Client: My target is the DUF2199 domain-containing protein from Lysobacter oculi, or possibly one domain of it: MAAIFAFTCSCCGKLHAGSPSFGYKAPMHYDSLSDHDKESIATINDDLCKIEHPEGTDYFARAILELPIHGVDEPFLWGVWVSLSKESFEKYTSAWGKHDETDSYFGWFSNRLPHYPDTVNLKTNVRPRNGGARPILELQPSDHPLACHYHNGMTIKEAQVIAEDAMHGSS

The starting design is a 78-residue minibinder: RRRRRREELLKKFYILLVFLVDPKATEKQASYFYEDMLDIYTKQELFEKLDKYEKIAKKKGNKKALALIKEIREMLKQ

Predicted structure:
Amino acid sequence: MAAIFAFTCSCCGKLHAGSPSFGYKAPMHYDSLSDHDKESIATINDDLCKIEHPEGTDYFARAILELPIHGVDEPFLWGVWVSLSKESFEKYTSAWGKHDETDSYFGWFSNRLPHYPDTVNLKTNVRPRNGGARPILELQPSDHPLACHYHNGMTIKEAQVIAEDAMHGSS
Amino acid sequence: RRRRRREELLKKFYILLVFLVDPKATEKQASYFYEDMLDIYTKQELFEKLDKYEKIAKKKGNKKALALIKEIREMLKQ
Repeated sequence: MAAIFAFTCSCCGKLHAGSPSFGYKAPMHYDSLSDHDKESIATINDDLCKIEHPEGTDYFARAILELPIHGVDEPFLWGVWVSLSKESFEKYTSAWGKHDETDSYFGWFSNRLPHYPDTVNLKTNVRPRNGGARPILELQPSDHPLACHYHNGMTIKEAQVIAEDAMHGSS
Repeated sequence: RRRRRREELLKKFYILLVFLVDPKATEKQASYFYEDMLDIYTKQELFEKLDKYEKIAKKKGNKKALALIKEIREMLKQ
């Protein structure tokens, strides 16, 4: 039987069961805007974000990064944002609910994750899903530790440390 | 209304996972740290996970987990 991720938290002493999942409600680019700019140049919903700067428009989609945990059935999950070219954003949104299984859109990682070196602008491919599901994110290979975890998996101990950092802010 | 029901559903999923890992554990021993599972998975994927968890619970005779799975399924149908 597949193992269920679990650990007794070193900070609070409680049992955490189930693979961790953490999410961002916006790309960092949106979060860095003033309240005025959020209202005047940005549009955001649960899945999509657009920021209309005078010098050009940034486009973002929310996607799911799955990191394998060795010996565990269900992955460590990050709900994150990815910037897309205008062309990719238009194709992704126009095919909503009718995506082809081979669709893939190049994009750039748009959140800074805890515990890792700077994750912003890591190269990705966005694989859309139908049925109301968010796209699955693929990280391109690199020496960055997040990409190494994506391609090689992480140990249970590594996953525990990252989960504790994300929950308790000890990084 | 939907936010409150969503929070209740999320809480019950994490309590279920605790019961699956340690059948002797209580709800008070559980911690609820996962924020986005219901945002990440579709309703169909959640039903598939419950099917998997039910097989685990039946194999071990875990009546607490089975009762909670039934409750969660009912909540998901709404």

Where does it sit?

Consultant: Its first helix lies against target Ile4, Ala6 and Ala17, and a loop follows the target strand around Leu15. The second helix covers target Phe22, Ile64 and Leu77, while the third pairs charges with target Asp73, Glu74 and Arg129. Every structure and effect I describe comes from computer prediction, not measurement.

Client: The start is our working design. In its first helix, Leu17 rests on target Ala17 and Gly18. Is Leu17→Phe an improvement or a regression?

Consultant: Neither; predicted binding is on par. The ring touches the same two residues, apparently adding little here.

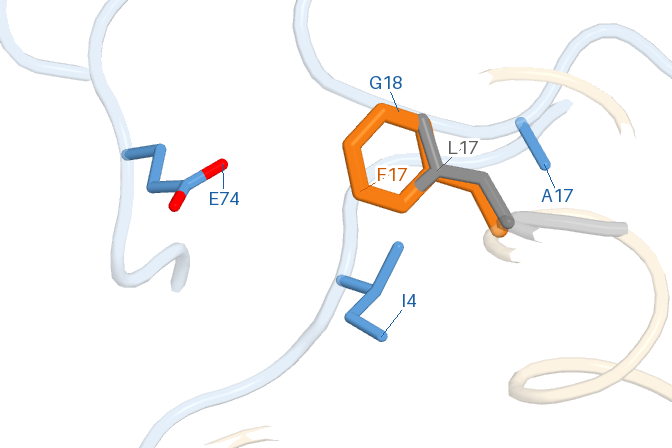
Leu17→Phe near target Ile4, Ala17 and Gly18, with the old side chain gray, the new one orange and target residues blue. The close-ups each come from a single predicted structure, whose polar contacts are dashed; the text follows the consensus of the predictions, so the two can differ.

Client: Val18 touches target Ala17, and Ile56, in the third helix, touches target Met1. With Val18→Ile and Ile56→Val, does the binder hold on as well?

Consultant: Yes, just as well in the model. The longer Ile18 also reaches target Leu15, while Val56 loses Met1. These may cancel out, or neither may matter much.

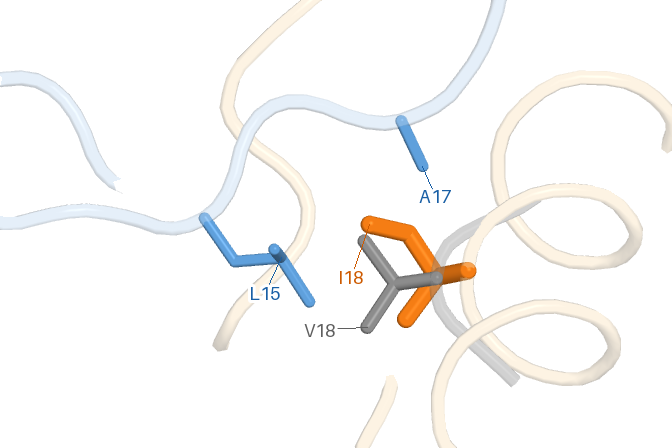
Val18→Ile beside target Leu15 and Ala17.

Client: Loop residue Tyr34 lies on target Pro20, and third-helix Lys49 forms a salt bridge with target Glu74. Assess whether Tyr34→Arg with Lys49→Glu damages binding.

Consultant: It does; predicted binding suffers, and the binder has no reliable placement. Losing a ring or setting one acid against another could each be responsible.

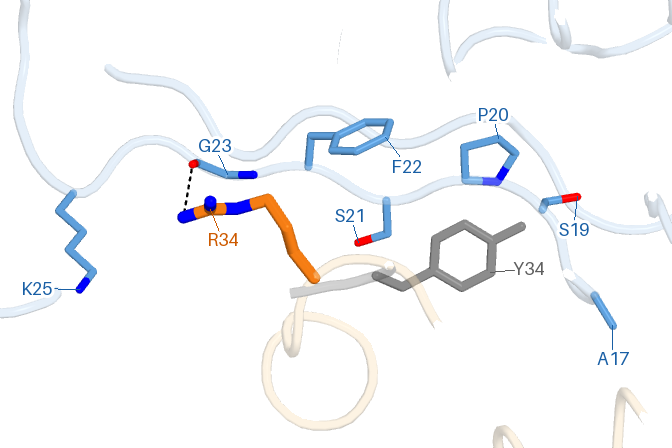
Tyr34→Arg near target Ser19, Pro20 and Phe22.

Client: Lys59, in the third helix, leans on target Met1. If built, would Lys59→Arg beat the working design?

Consultant: Probably not; they are predicted to be even. Arginine keeps the charge and only grazes Met1, suggesting that contact counts for little.

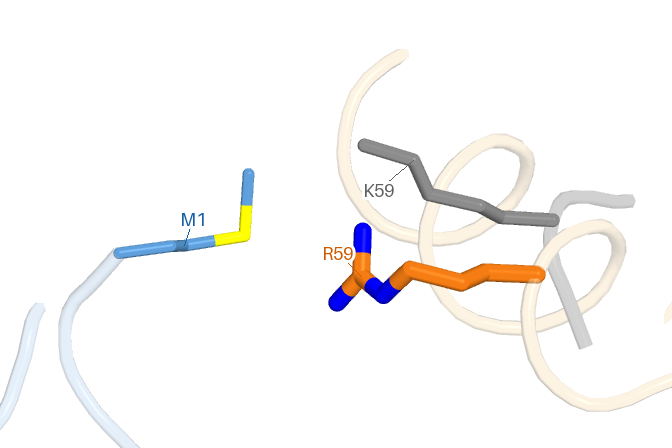
Lys59→Arg beside target Met1.

Client: Next is Leu17→Phe, over target Ala17 and Gly18, with Lys52→Leu, where the third-helix lysine pairs with target Asp73. Improvement or regression?

Consultant: Neither, by prediction. Phe17 keeps the same partners, and Leu52 trades the salt bridge for contact with target Ala2. That bridge looks dispensable here, and the working design remains the start.

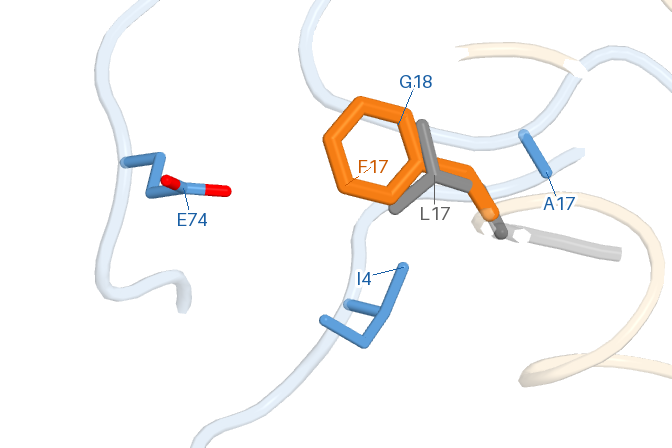
Leu17→Phe near target Ile4, Ala17 and Gly18.

Client: In the second helix, Asp36 touches target Phe22 and hydrogen-bonds to the Gly23 backbone, while Ile40 sits on target Ile64 and Leu77. Does Asp36→Trp with Ile40→Phe hold on as well?

Consultant: Yes, and the model has it holding better, so both swaps enter the working design. Trp36 gives up the hydrogen bond and settles on target Ser21. Phe40 keeps its partners and adds target Ser21, Trp78 and Gly79. Fuller coverage of this largely hydrophobic patch probably helps, though I can't divide the credit.

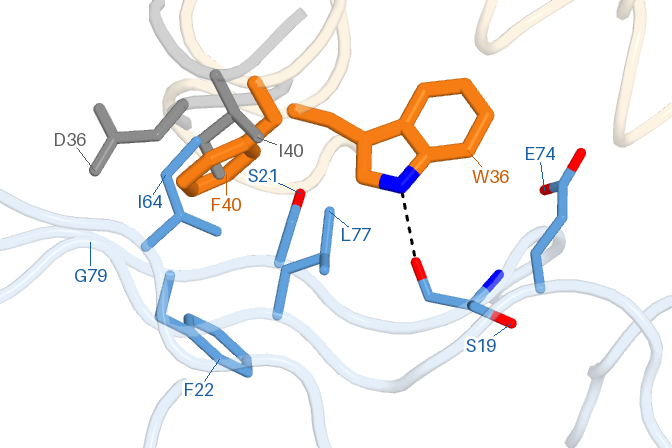
Ile40→Phe and Asp36→Trp among target Ser21, Phe22, Ile64, Leu77 and Gly79.

Client: In the loop, Ala30 brushes target Lys14 and Leu15; Ser31 touches target Lys14 and hydrogen-bonds to His16. Do Ala30→Phe and Ser31→Gly damage binding?

Consultant: They don't; predicted binding improves greatly, and both carry forward. Phe30 still hardly touches the target, but Gly31 makes a backbone hydrogen bond with target Leu15. Binder Tyr14 and Val18 now engage Leu15 too, and the binder's Lys28 backbone bonds to target Lys14. Glycine may let the loop fit the strand more closely, although neither swap is isolated.

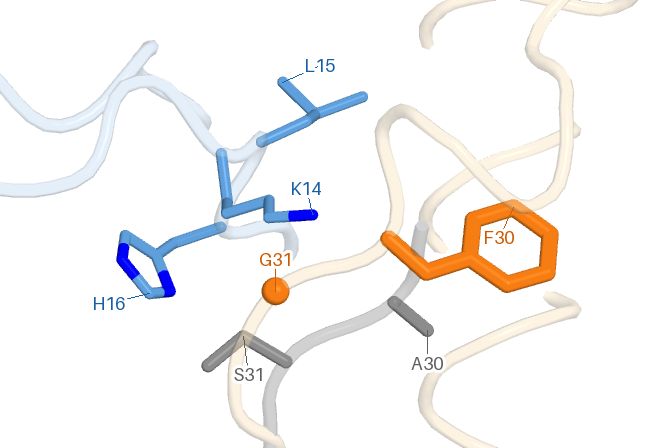
Ser31→Gly and Ala30→Phe along target Lys14, Leu15 and His16.

Client: Neighboring Tyr32 rests on target His16 and bonds to it through the backbone. Would Tyr32→Phe, if built, beat the working design?

Consultant: Probably not; I'd expect a tie. Phenylalanine keeps both interactions and adds target Met167, so the hydroxyl seems unnecessary. Tyr32 stays.

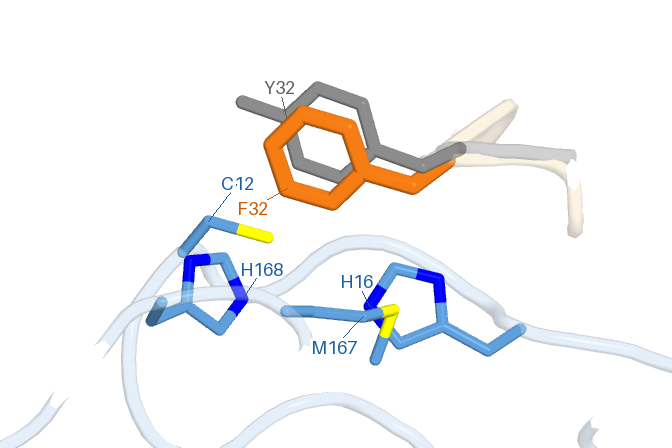
Tyr32→Phe near target His16 and Met167.

Client: Lys52 pairs with target Asp73, and Tyr53 touches and hydrogen-bonds to target Glu74. Is Lys52→Asn with Tyr53→Thr an improvement or a regression?

Consultant: A predicted regression. Neither shorter side chain keeps steady contact with this acidic loop. Since leucine is tolerated at 52 in an earlier variant, I suspect the missing tyrosine, without proof.

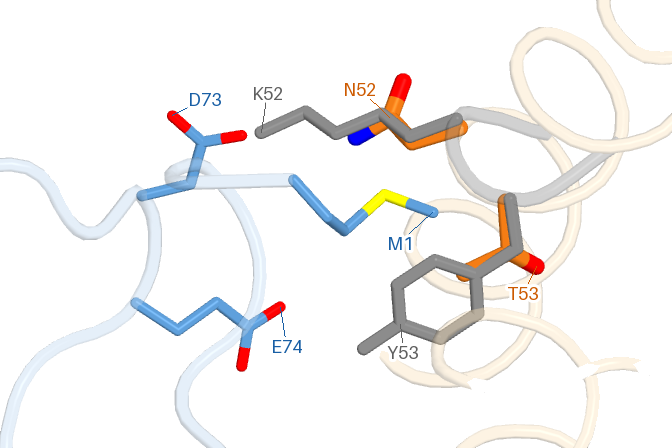
Lys52→Asn and Tyr53→Thr near target Asp73 and Glu74.

Client: First-helix Tyr14 hydrogen-bonds to the backbone of target Leu15. Does Tyr14→Ala still hold on as well?

Consultant: No, the modelled hold is weaker. Alanine makes no lasting contact, and binder Lys28 loses its bond to target Lys14. The tyrosine's reach and hydroxyl likely help secure the binder along this strand.

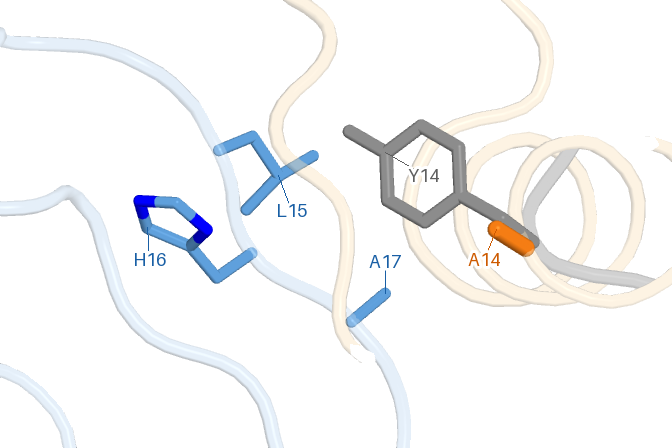
Tyr14→Ala near target Leu15, His16 and Ala17.

Client: Two loop residues now: Gln29 bonds backbone to backbone with target Leu15, and Thr42 touches target Ala133. Assess whether Gln29→Ser with Thr42→Ser damages binding.

Consultant: It does; computed binding suffers. Ser29 keeps the backbone bond, but Ser42 loses Ala133, perhaps for want of threonine's methyl group. Binder Val18 and Tyr32 also lose packing against the strand, so either swap could be at fault.

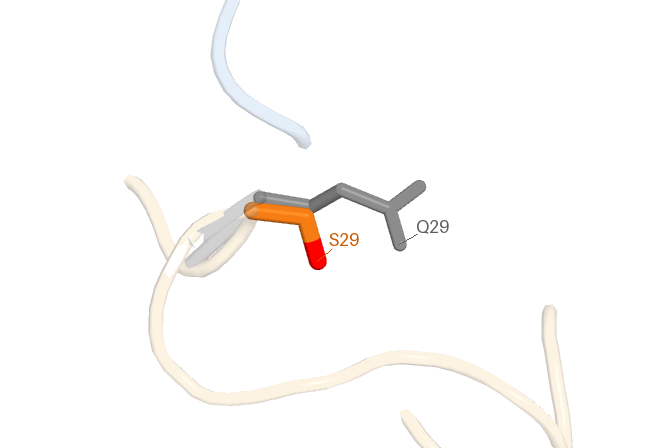
Gln29→Ser, with no target residue close enough to be drawn.

Client: Tyr32 sits against target His16, and loop residue Tyr41 against target Leu77. Would a variant with Tyr32→Asn and Tyr41→Ile beat the working design?

Consultant: Probably not; it is predicted to fall short. Asn32 scarcely reaches His16, Ile41 loses Leu77, and binder Tyr53 lets go of target Glu74. Either position, or both, may need a ring's broad surface.

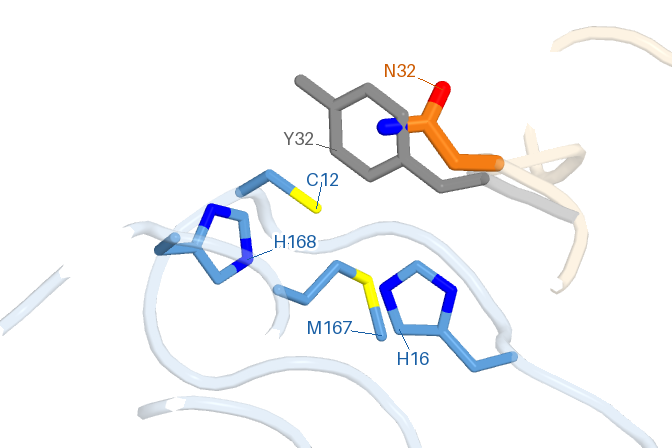
Tyr32→Asn near target His16 and Met167.

Client: Leu17 still rests on target Ala17 and Gly18. In the present working design, is Leu17→Phe an improvement or a regression?

Consultant: A predicted improvement, and it carries forward. The ring now also reaches target Ile4, as does binder Tyr53, while binder Tyr34 gains target Met167. The intervening swaps may have seated the binder so the larger side chain becomes useful. A neutral swap can be worth revisiting once its surroundings change.

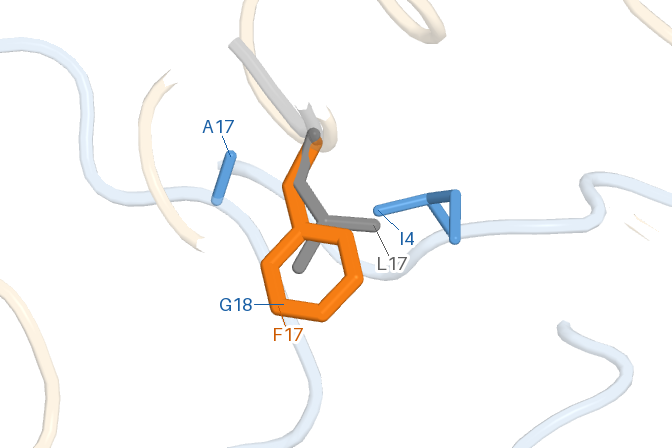
Leu17→Phe beside target Ile4, Ala17 and Gly18.

Client: Tyr34 now covers target Ser19, Pro20, Phe22 and Met167. Does Tyr34→Gln hold on as well?

Consultant: No, far less well in the prediction. Glutamine only skims target Ser21, and binder Trp36 shifts from target Tyr24 toward Ser21 and Arg62. Lost packing may contribute, as may that rearrangement.

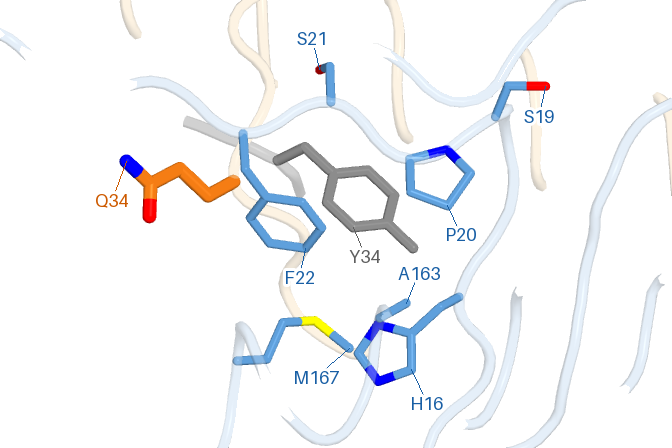
Tyr34→Gln near target Pro20, Ser21, Phe22 and Met167.

Client: Starting from the same tyrosine and the same four partners, does Tyr34→Phe damage binding?

Consultant: It does; predicted binding drops sharply. Yet phenylalanine keeps all four and adds target His16 and Gly18, so its contacts don't explain the loss. Binder Trp36 again leaves target Tyr24. The position seems to need tyrosine specifically, though no hydrogen bond from its hydroxyl to the target is evident.

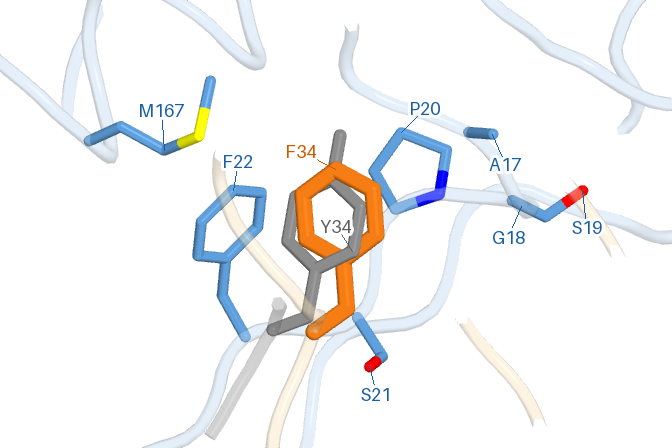
Tyr34→Phe near target Ser19, Pro20, Phe22 and Met167.

Client: Phe17 covers target Ile4, Ala17 and Gly18, while Phe30 just brushes target Lys14 and Leu15. If built, would Phe17→Leu with Phe30→Asn beat the working design?

Consultant: Probably not; it is expected to fall far short. Leu17 loses Ile4, Asn30 only grazes Lys14, and binder Lys28 and Gln29 lose their backbone bonds to the strand. Giving up Phe17 likely explains part of it; Phe30 may help shape the loop despite its scant contact.

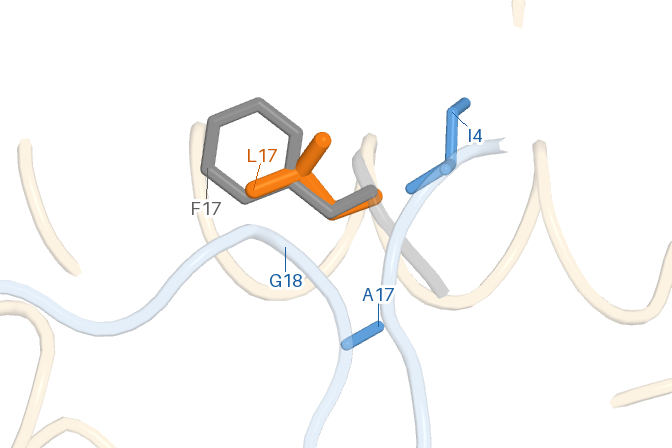
Phe17→Leu beside target Ile4, Ala17 and Gly18.

Client: In the third helix, Glu45 pairs with target Arg129, and Lys52 now with target Glu74. Is Glu45→Pro with Lys52→Gln an improvement or a regression?

Consultant: A large predicted regression, with no dependable placement for the binder. Both swaps remove a charge used in a salt bridge, and proline could disturb the helix, but I can't separate those causes.

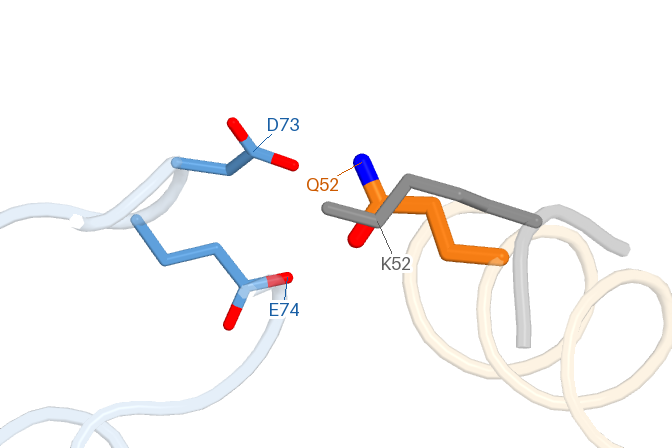
Lys52→Gln near target Asp73 and Glu74, with the variant laid onto the working design's pose.

Client: Gly31 bonds through its backbone to target Leu15. Does Gly31→Ala still hold on as well?

Consultant: No, its modelled hold is much weaker. Alanine touches target Lys14, but the Leu15 bond disappears, and binder Phe17, Val18 and Lys28 each lose a contact. Even one methyl group seems to spoil the loop's fit, through crowding or a changed backbone shape.

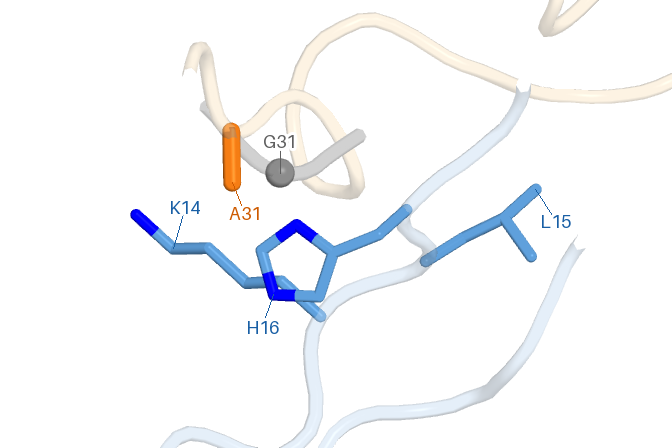
Gly31→Ala along target Lys14, Leu15 and His16.

Client: Which design comes out best overall?

Consultant: The one carrying Leu17→Phe, Ala30→Phe, Ser31→Gly, Asp36→Trp and Ile40→Phe. It is predicted to bind far better than the start, with a confidently modelled interface.

Its sequence is: RRRRRREELLKKFYILFVFLVDPKATEKQFGYFYEWMLDFYTKQELFEKLDKYEKIAKKKGNKKALALIKEIREMLKQ

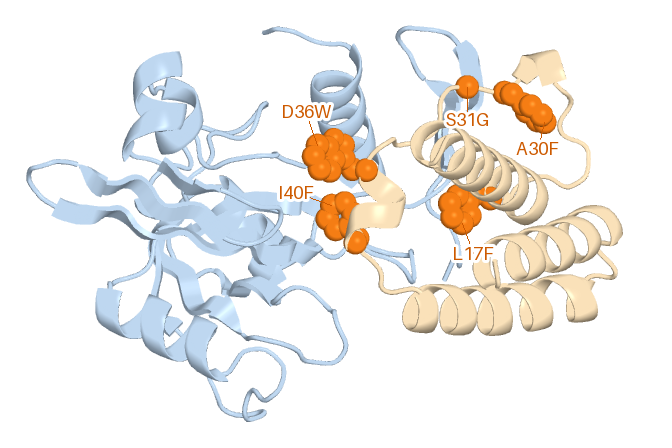
The whole final complex, with the target pale blue, the binder pale orange and side chains that differ from the start as orange spheres.

Client: So what does this target want from a binder?

Consultant: The predictions favor a loop fitted closely to the target's Lys14 to His16 strand, bonding through the backbone of binder residues 28, 29, 31 and 32. That fit is best with glycine at 31 and Tyr14 reaching over to target Leu15; Phe30 may support it.

Around the loop, they favor aromatic side chains: Phe17 on target Ile4, Ala17 and Gly18, and specifically tyrosine at 34 on target Pro20, Phe22 and Met167. Trp36 along target Phe22 to Lys25 and Phe40 over target Ile64 and Leu77 are favored as a pair. Position 32 accepts tyrosine or phenylalanine.

On weaker evidence from paired swaps, keep Tyr41 on target Leu77, Thr42 on target Ala133, Glu45 opposite target Arg129, and Lys49 and Tyr53 by target Glu74. Positions 56 and 59 look tolerant of conservative changes.

The predictions disfavor even alanine at 31, trimming Tyr14 or replacing Tyr34, and, less certainly, an acid facing target Glu74 or proline in the third helix.